# Mutating a minibinder against a Crp-type helix-turn-helix domain

## The starting design and how it sits

The target is an HTH crp-type domain-containing protein from a Bacteroidota bacterium; domains of this family typically bind DNA. The binder is a 91-residue helical minibinder. Every structure and every outcome below comes from a computer model, not from an experiment, so read the effects as likely but untested.

Target sequence: MFGFNIIKRYCDQNTDLLGTLHTILYNQINGRMATTLLYIDSFKQDYPEIFQLLSRKDIANFAGTSTESAVKLLKTVEKDGLIQLIEKNISIINYEALTEISKRG

Starting binder sequence: SEEEEDEKIVEEAREALEEVIGEQFEFRMIAFQYLLVILLFRAGKIDEAEKLLKKARKKAEKAEEKYKGSEFFKEVIERSDELVEKMKKNR

Backbone model:
Amino acid sequence: MFGFNIIKRYCDQNTDLLGTLHTILYNQINGRMATTLLYIDSFKQDYPEIFQLLSRKDIANFAGTSTESAVKLLKTVEKDGLIQLIEKNISIINYEALTEISKRG
Amino acid sequence: SEEEEDEKIVEEAREALEEVIGEQFEFRMIAFQYLLVILLFRAGKIDEAEKLLKKARKKAEKAEEKYKGSEFFKEVIERSDELVEKMKKNR
């Protein structure tokens, strides 16, 4: 299969392209998560405990990603000092930074 | 019991949100807003739930007009409306 071997060779030899696609997709997921968090947070004035109504699965489904990916991303964003995770509650620490990330998705 | 029926209604709303997980953000936003309406009703936050319901319904009407032919999404919205009415009756 000449055509199959050519396609396979391109896939195997394009490690930089796969890395670039992974980076692009990661940034989009970060943006959707930031948008999700900012949207839910907008309810805190009327209901300060809004994040406690929502499971990590609910948040992941809204962001359009797996629960696993959402949990990992939330922990990364916490390590970067943008949010704080306390049980089911989520507090936004740096609104400006999170808003900038939301523009990427 | 009333609490068991409320939990069943919430579970069905979560299933509706799961059905649109692969769709565009706007569709997921509408399904998510309906889930929030139901959760707010369950939490006894009636005024907040009604305010959000008005926004969610208006957005759903715009999405239906903009994305004509999405029968799957239309069914999810109609089912969500039914669940909201059931939750309101439990009040």
């Amino acid at each position: 299969m000449f055509g199959f071997n050519i396609i396979k060779r391109y896939c195997d030899q394009n490690t930089d392209l796969l890395g670039t696609l992974h980076t692009i997709l990661y940034n989009q997921i970060n943006g959707r998560m930031a948008t999700t968090l900012l949207y839910i947070d907008s309810f805190k004035q009327d209901y300060p405990e809004i994040f406690q109504l929502l499971s990590r699965k609910d948040i992941a489904n809204f962001a359009g990603t797996s629960t696993e990916s959402a949990v990992k991303l939330l922990k990364t964003v916490e390590k970067d000092g943008l949010i704080q995770l306390i049980e089911k509650n989520i507090s936004i620490i740096n609104y400006e930074a999170l808003t900038e990330i939301s523009k990427r998705g | 019991s009333e609490e068991e029926e409320d939990e069943k209604i919430v579970e069905e709303a979560r299933e509706a949100l799961e059905e649109v997980i692969g769709e565009q953000f706007e569709f997921r936003m509408i399904a998510f807003q309906y889930l929030l309406v139901i959760l707010l009703f369950r939490a006894g936050k009636i005024d907040e739930a009604e305010k959000l319901l008005k926004k969610a319904r208006k957005k759903a009407e715009k999405a239906e007009e903009k994305y004509k032919g999405s029968e799957f999404f239309k069914e999810v919205i109609e089912r969500s409306d039914e669940l909201v009415e059931k939750m309101k009756k439990n009040r």

The binder lays its second helix across a largely greasy patch of the target. Binder Phe32 sits at the center, against target Tyr39, Ile40, Leu54 and Phe62. Around it, binder Phe25 and Met29 reach Phe62, Leu36 reaches Phe43 and Leu54, and Leu39 reaches Leu53. Helix 1 covers a more polar edge: binder Arg14 pairs with target Asp58, Glu18 with Lys57, and Leu17 rests on Asn61. At the other end, binder Lys45 and Glu48 meet target Tyr47 and Asp46.

Each mutant below carries two mutations and is compared with the parent, the best design so far.

## Phe25Leu and Phe32Tyr

Thinking about Phe25Leu with Phe32Tyr for the binder: worth it? Probably not; binding is predicted to fall sharply, and the parent stays. Both residues are on helix 2. In the parent, Phe25 packs on target Phe62, and Phe32 fills the greasy center between Tyr39, Ile40, Leu54 and Phe62. The model no longer places the mutant reliably, so no new contacts can be read. One possible reason is that tyrosine brings a polar hydroxyl into that greasy center, but the two mutations are not separated.

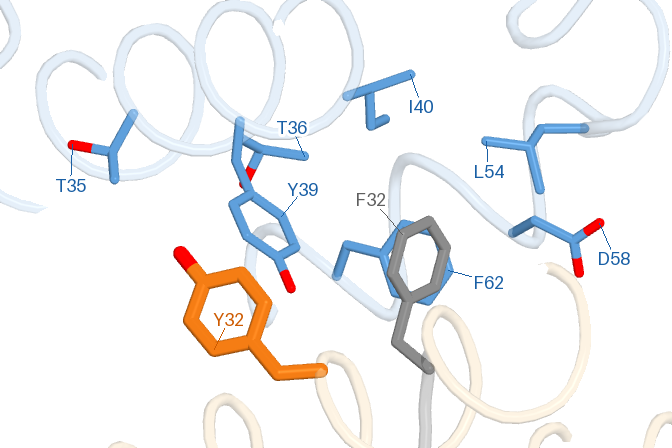
Close-up of Phe32Tyr, with the old side chain in gray, the new one in orange and target residues, including Tyr39, Ile40, Leu54 and Phe62, in blue. Here and below, any dashes link polar atoms that lie close in one sampled model; only those that persist from model to model count as bonds in the text.

## Met29Leu and Lys45Phe

Do Met29Leu and Lys45Phe improve complementarity at the interface with the target? No, the model expects binding to worsen greatly, so the parent is kept. Met29, on helix 2, lies against target Tyr39 and Phe62; Lys45, in the loop after that helix, lies against target Tyr47. With both changed, the predicted placement becomes unreliable. Leucine and phenylalanine are both greasy and could in principle pack on these neighbors, so the contacts do not explain the loss.

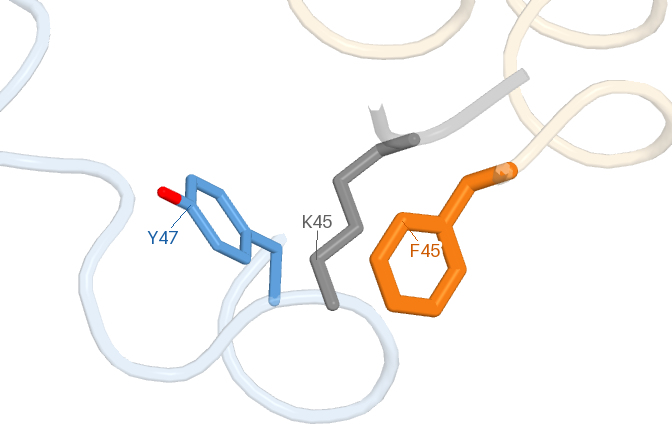
Close-up of Lys45Phe, laid onto the earlier design's pose, with target Tyr47.

## Leu39Phe and Lys45Ile

Is Leu39Phe, combined with Lys45Ile, a gain-of-affinity substitution? No, it is predicted to reduce affinity by a large margin, and the parent is unchanged. Leu39 sits near the end of helix 2 and packs on target Leu53, while Lys45 covers Tyr47 from the loop. The mutant has no dependable pose. Phenylalanine is bulkier than leucine and may fit poorly beside Leu53, though Lys45Ile could equally be to blame.

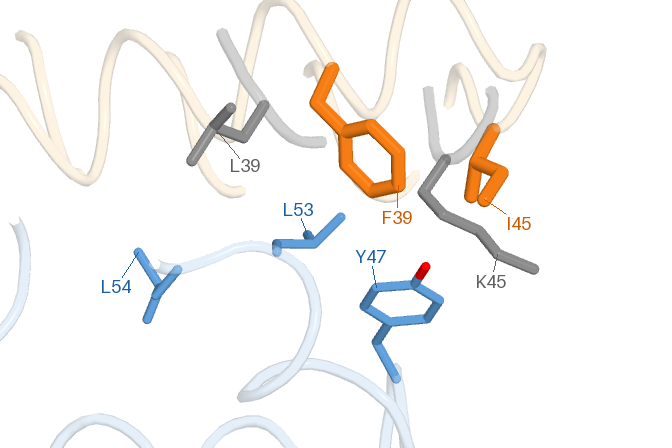
Close-up of Leu39Phe and Lys45Ile, laid onto the earlier design's pose, with target Tyr47, Leu53 and Leu54.

## Leu17Phe and Ile21Met

Does the Leu17Phe, Ile21Met variant represent an improvement in binding to the target? No, a large regression is predicted, and the parent stands. Leu17 is on helix 1 and packs on target Asn61; Ile21, in the loop that follows, touches Asn61 and Gly64. The model loses its grip on how the mutant docks. Both new side chains are longer or bulkier, so crowding at this edge is a reasonable guess, without saying which one matters.

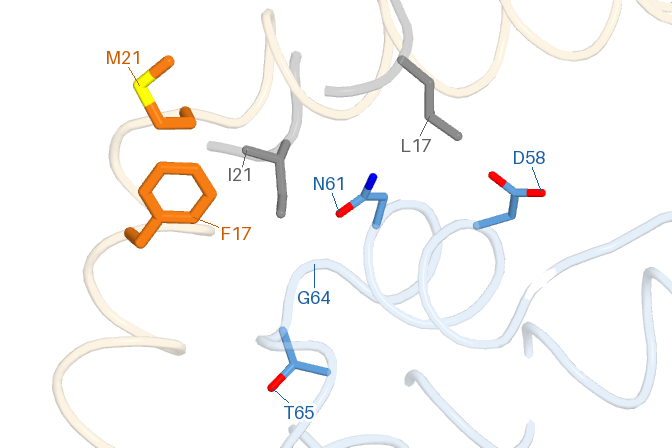
Close-up of Leu17Phe and Ile21Met, laid onto the earlier design's pose, with target Asp58, Asn61, Gly64 and Thr65.

## Arg14Asp and Glu18Asp

Thinking about Arg14Asp with Glu18Asp for the binder: worth it? Probably not; a steep fall in binding is predicted, and the parent remains. These helix 1 residues carry the parent's two salt bridges, Arg14 to target Asp58 and Glu18 to target Lys57. The mutant cannot be placed with confidence. The likeliest reason is charge: Arg14Asp turns an attraction to Asp58 into a meeting of two negative side chains. Glu18Asp keeps its charge on a shorter side chain, and its share is unknown.

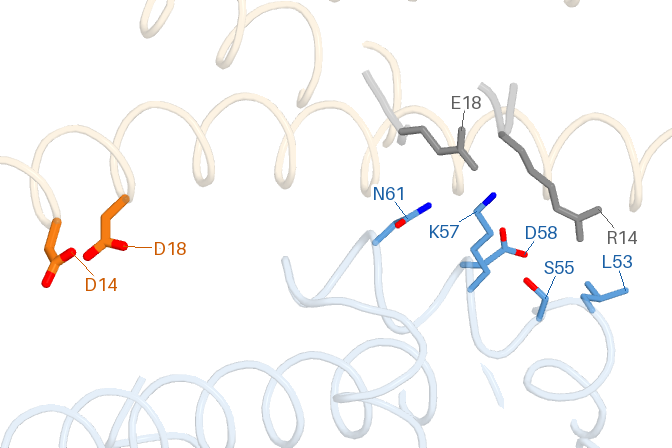
Close-up of Arg14Asp and Glu18Asp, laid onto the earlier design's pose, with target Leu53, Ser55, Lys57, Asp58 and Asn61.

## Gln33Thr and Val37Ser

Do Gln33Thr and Val37Ser improve complementarity at the interface with the target? Yes, binding is predicted to improve greatly, and both mutations carry forward into a new parent. Both positions are on helix 2. Gln33 hydrogen-bonds to target Tyr39, and Thr33 keeps that bond with a smaller side chain. Residue 37 has no steady target contact before or after. Nearby, the unchanged binder Leu36 now also packs on target Ile50. That extra greasy contact may help, but it seems small for so large a gain, and the pair cannot be split.

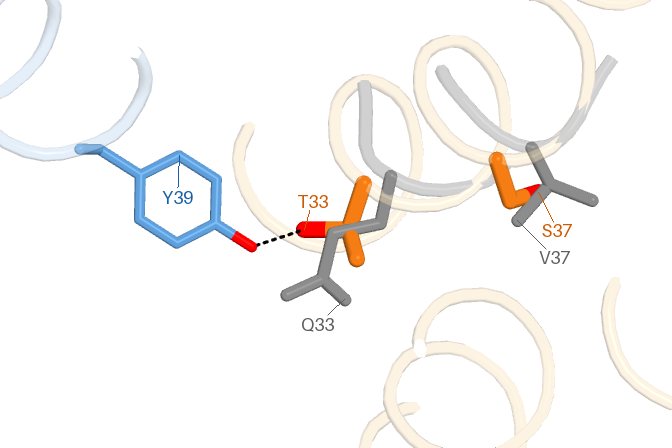
Close-up of Gln33Thr and Val37Ser, with target Tyr39.

## Arg28Lys and Leu39Tyr

Is Arg28Lys, combined with Leu39Tyr, a gain-of-affinity substitution? No, affinity is predicted to drop severely, and the parent holds. Arg28, on helix 2, packs on target Phe62 and Gly64 and hydrogen-bonds to the backbone of Phe62, despite sitting close to the like-charged Arg32. Leu39 packs on target Leu53. The mutant's pose is not reliable. Lysine keeps the positive charge, so the bulkier, more polar tyrosine next to Leu53 is one suspect, but Arg28Lys is not cleared.

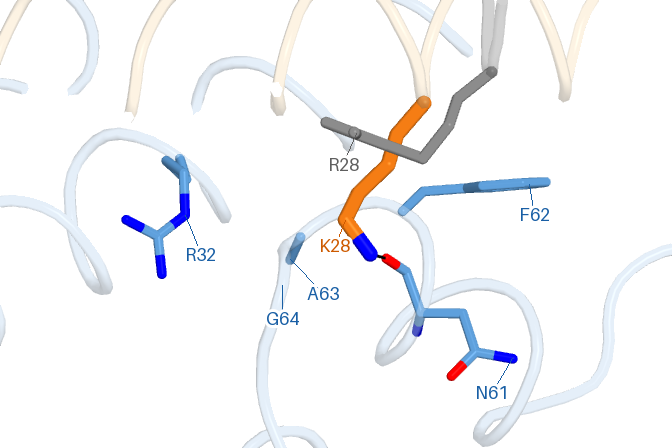
Close-up of Arg28Lys, with target Arg32, Asn61, Phe62, Ala63 and Gly64.

## Thr33Val and Lys55Phe

Does the Thr33Val, Lys55Phe variant represent an improvement in binding to the target? No, the prediction is a marked regression, and the parent is retained. Thr33 holds the hydrogen bond to target Tyr39 from helix 2; Lys55, on helix 3, only grazes the same tyrosine. No trustworthy pose survives. Valine is close to threonine in size but its side chain cannot hydrogen-bond, so losing the link to Tyr39 probably hurts. What Lys55Phe adds to the damage is unclear.

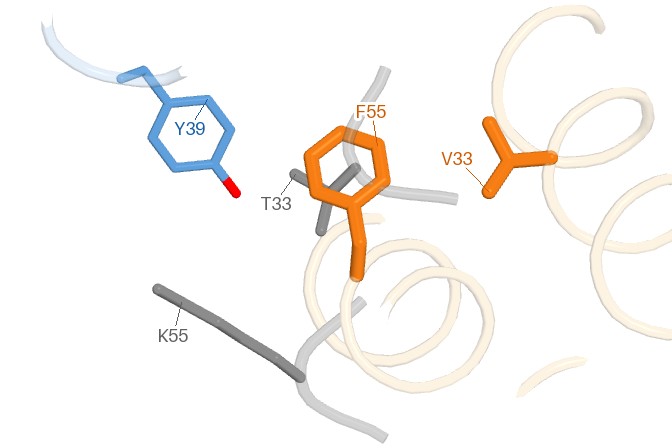
Close-up of Thr33Val and Lys55Phe, laid onto the earlier design's pose, with target Tyr39.

## Leu17Gln and Ala43Ile

Thinking about Leu17Gln with Ala43Ile for the binder: worth it? Probably not; binding is predicted to fall a long way, and the parent stays in place. Leu17 packs on target Asn61 from helix 1. Ala43, near the end of helix 2, makes only slight contact with target Tyr47 and Leu53. The model cannot settle on a pose for the mutant. The parent's contacts at these two positions are modest and do not account for a loss of this size.

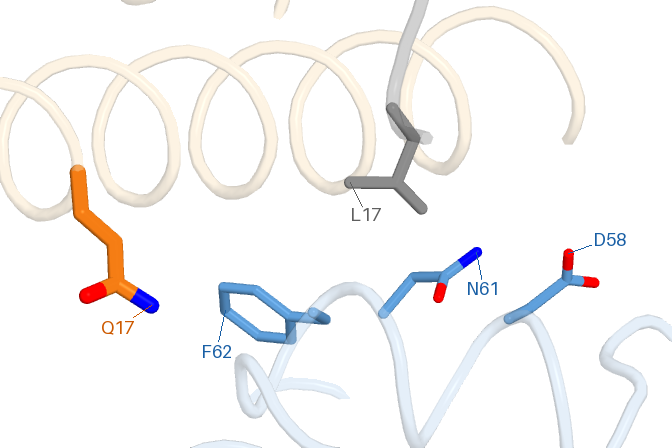
Close-up of Leu17Gln, laid onto the earlier design's pose, with target Asp58, Asn61 and Phe62.

## Glu48Phe and Glu64Lys

Do Glu48Phe and Glu64Lys improve complementarity at the interface with the target? Yes, the model expects better binding, a plain gain, and both mutations join the parent. Glu48 is on helix 3 and packs on target Asp46, another negative residue. Phe48 still packs on Asp46 and adds target Phe43. Removing a like charge and offering an aromatic ring to Phe43 probably both suit this spot. Residue 64, also on helix 3, has no steady target contact either way, though its contribution is not isolated.

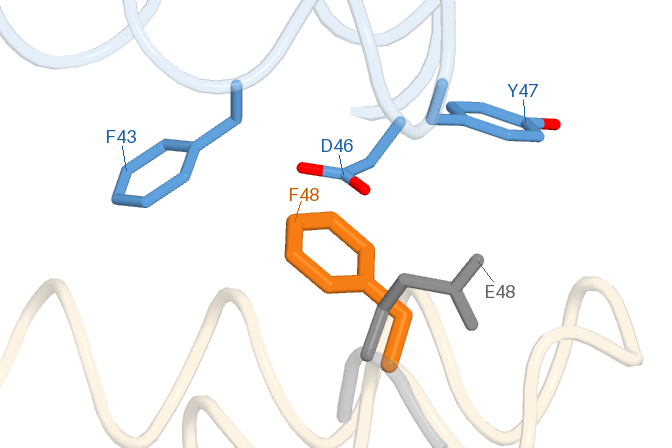
Close-up of Glu48Phe, with target Phe43, Asp46 and Tyr47.

## Leu17Val and Phe48Asn

Is Leu17Val, combined with Phe48Asn, a gain-of-affinity substitution? No, it is predicted to reduce affinity heavily, and the parent persists. Here the model does show a pose, but a shifted one. Val17 leaves target Asn61 and packs on target Leu25, while Asn48 just brushes Asp46 and Tyr47 and no longer packs on Phe43. Elsewhere, binder Leu35 loses Asp58 and Leu36 loses Leu54. Asparagine is small and polar, a likely poor partner for Phe43, but the shift may owe as much to Leu17Val.

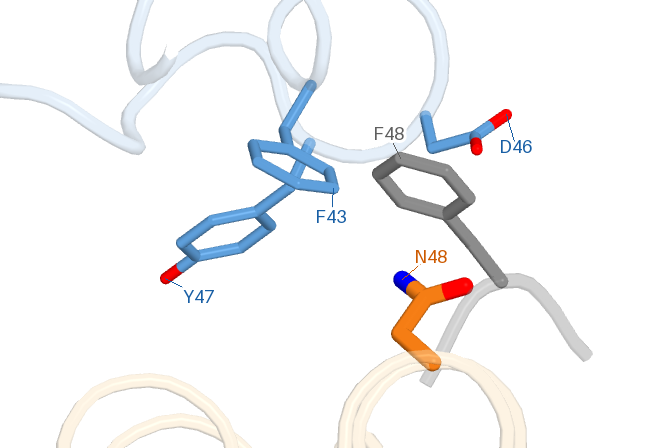
Close-up of Phe48Asn, with target Phe43, Asp46 and Tyr47.

## Ala43Glu and Val84Glu

Does the Ala43Glu, Val84Glu variant represent an improvement in binding to the target? No; binding is predicted to be neither better nor worse, so the parent is kept. Glu43 gains a hydrogen bond to target Tyr47 and packs on Leu53, where alanine hardly reached. Residue 84, on helix 4, has no steady target contact in either version. Binder Phe48 also picks up Tyr47, but Leu36 lets go of Leu54. The new polar contact may simply be offset by the lost greasy one.

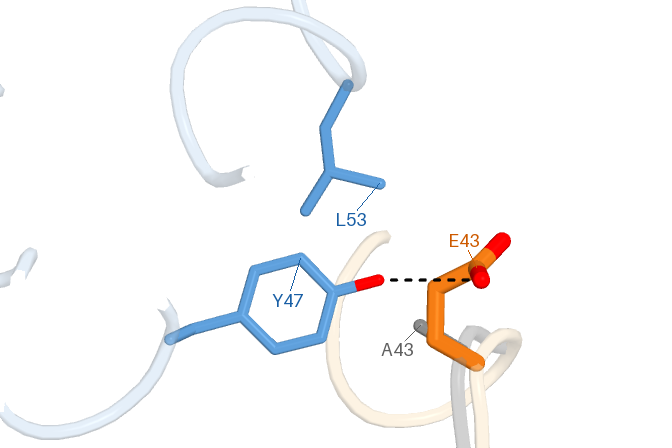
Close-up of Ala43Glu, with target Tyr47 and Leu53.

## Glu18Ser and Phe41Leu

Thinking about Glu18Ser with Phe41Leu for the binder: worth it? Not for binding; no real change is expected, and the parent remains. Glu18 forms the salt bridge to target Lys57, and the short, uncharged Ser18 gives it up for a faint touch on Asn61. Residue 41, on helix 2, has no steady target contact before or after. Phe48 gains packing on target Tyr47, which may make up for the lost charge pair.

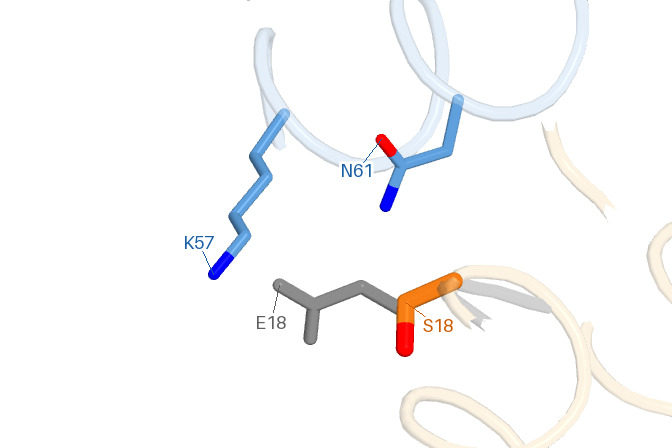
Close-up of Glu18Ser, with target Lys57 and Asn61.

## Ile21Leu and Ala43Leu

Do Ile21Leu and Ala43Leu improve complementarity at the interface with the target? No, binding is predicted to worsen dramatically, and the parent is untouched. In the current parent, Ile21 packs on target Asn61 from its loop, and Ala43 lightly meets Tyr47 and Leu53. The mutant has no pose worth reading. Ile21Leu swaps one greasy side chain for another of the same size, so the contacts offer no clear reason for such a loss.

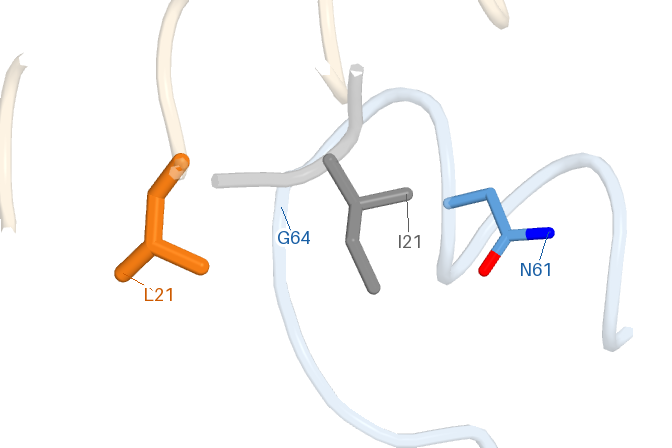
Close-up of Ile21Leu, laid onto the earlier design's pose, with target Asn61 and Gly64.

## Ile21Ser and Thr33Asp

Is Ile21Ser, combined with Thr33Asp, a gain-of-affinity substitution? No, a large loss of affinity is predicted, and the parent stays. Ile21 packs on target Asn61, and Thr33 hydrogen-bonds to target Tyr39. Neither new contact can be judged, because the model is unsure where the mutant sits. Aspartate brings a negative charge to a position where neutral side chains have held the bond to Tyr39, which may be unfavorable. Ile21Ser, which trims a greasy side chain to a small polar one, may contribute too.

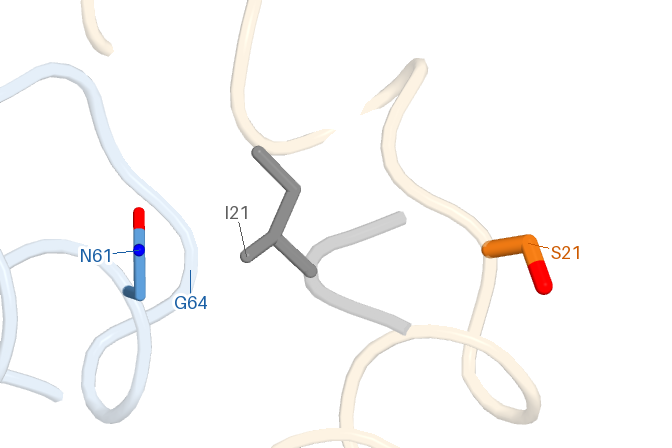
Close-up of Ile21Ser, laid onto the earlier design's pose, with target Asn61 and Gly64.

## Arg28His and Phe32Gln

Does the Arg28His, Phe32Gln variant represent an improvement in binding to the target? No, a severe regression is predicted, and the parent carries on. Arg28 supplies the hydrogen bond to the backbone of target Phe62, and Phe32 packs on Tyr39, Ile40, Leu54 and Phe62. Confidence in the docked pose disappears. Glutamine is polar and has no aromatic ring, so it is probably a poor filler for this greasy center. Arg28His may add to the loss.

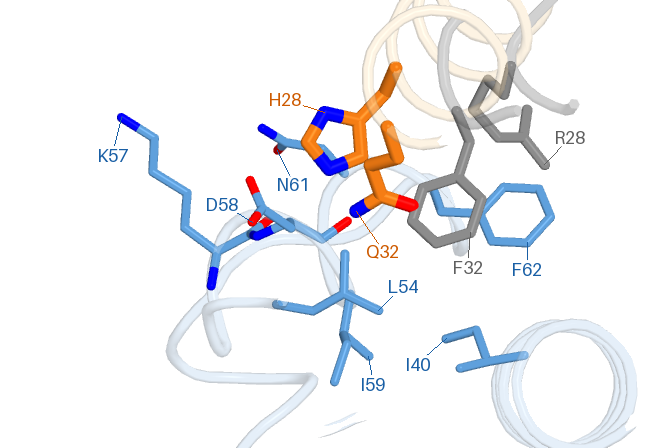
Close-up of Arg28His and Phe32Gln, laid onto the earlier design's pose, with target residues including Ile40, Leu54, Asn61 and Phe62.

## Phe25Arg and Lys45Arg

Thinking about Phe25Arg with Lys45Arg for the binder: worth it? Not for binding; the prediction is about level with the parent, which is kept. Phe25 packs on target Thr35 and Phe62, whereas Arg25 hydrogen-bonds to the backbone of target Gly105 instead. Arg45 keeps the packing on Tyr47 and adds a hydrogen bond to the backbone of Asp46. Binder Ala43 also gains packing on Tyr47. These polar gains may balance the greasy contact that Phe25 gives up.

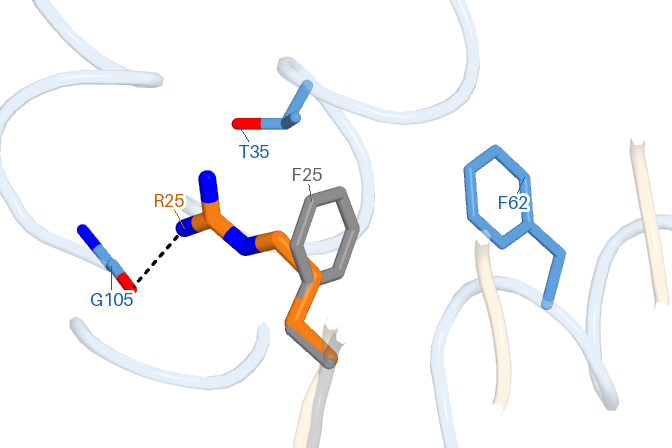
Close-up of Phe25Arg, with target Thr35, Phe62 and Gly105.

## The best design

The best predicted design carries four mutations: Gln33Thr, Val37Ser, Glu48Phe and Glu64Lys. It is modelled as a far better binder than the starting design, with a confident interface.

Final binder sequence: SEEEEDEKIVEEAREALEEVIGEQFEFRMIAFTYLLSILLFRAGKIDFAEKLLKKARKKAEKAKEKYKGSEFFKEVIERSDELVEKMKKNR

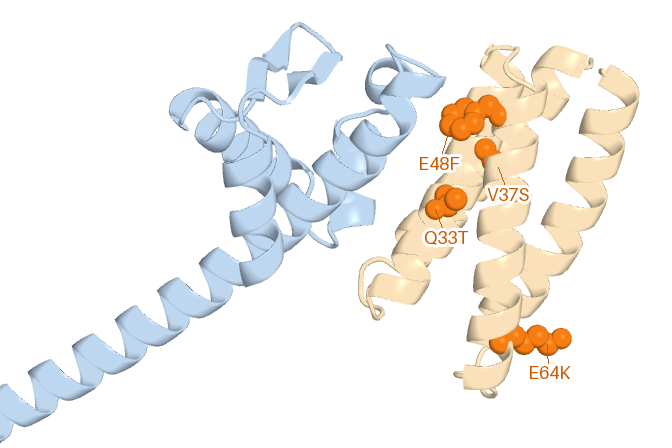
The whole final complex, target in pale blue and binder in pale orange, with side chains that differ from the start shown as orange spheres.

## What this target wants from a binder

The predictions favor a greasy helix 2 laid against target Tyr39, Ile40, Phe43, Leu53, Leu54 and Phe62. At binder position 32, phenylalanine looks best: tyrosine and glutamine both appear in mutants with large predicted losses. Position 39 seems to prefer leucine over the larger phenylalanine and tyrosine. Position 33 favors a small, neutral side chain that can hydrogen-bond to Tyr39; threonine does this, while valine and aspartate sit in failing pairs. Position 48 favors an aromatic ring against Phe43, with asparagine a likely step back.

Along the polar edge, an arginine at position 14 suits target Asp58, and a negative charge there is best avoided. The Glu18 salt bridge to Lys57 looks dispensable, since serine costs nothing in the one mutant that removes it. Leu17, Ile21 and Arg28 are safest left alone: every mutant that changes them is predicted to be much worse, though always with a second mutation present.

Some positions look more forgiving. Position 25 accepts arginine, position 45 accepts arginine but not clearly phenylalanine or isoleucine, and position 43 accepts glutamate, while isoleucine and leucine appear only in failing pairs. Because all these mutations were made in pairs, each lesson about a single position is a lead to test, not a settled rule.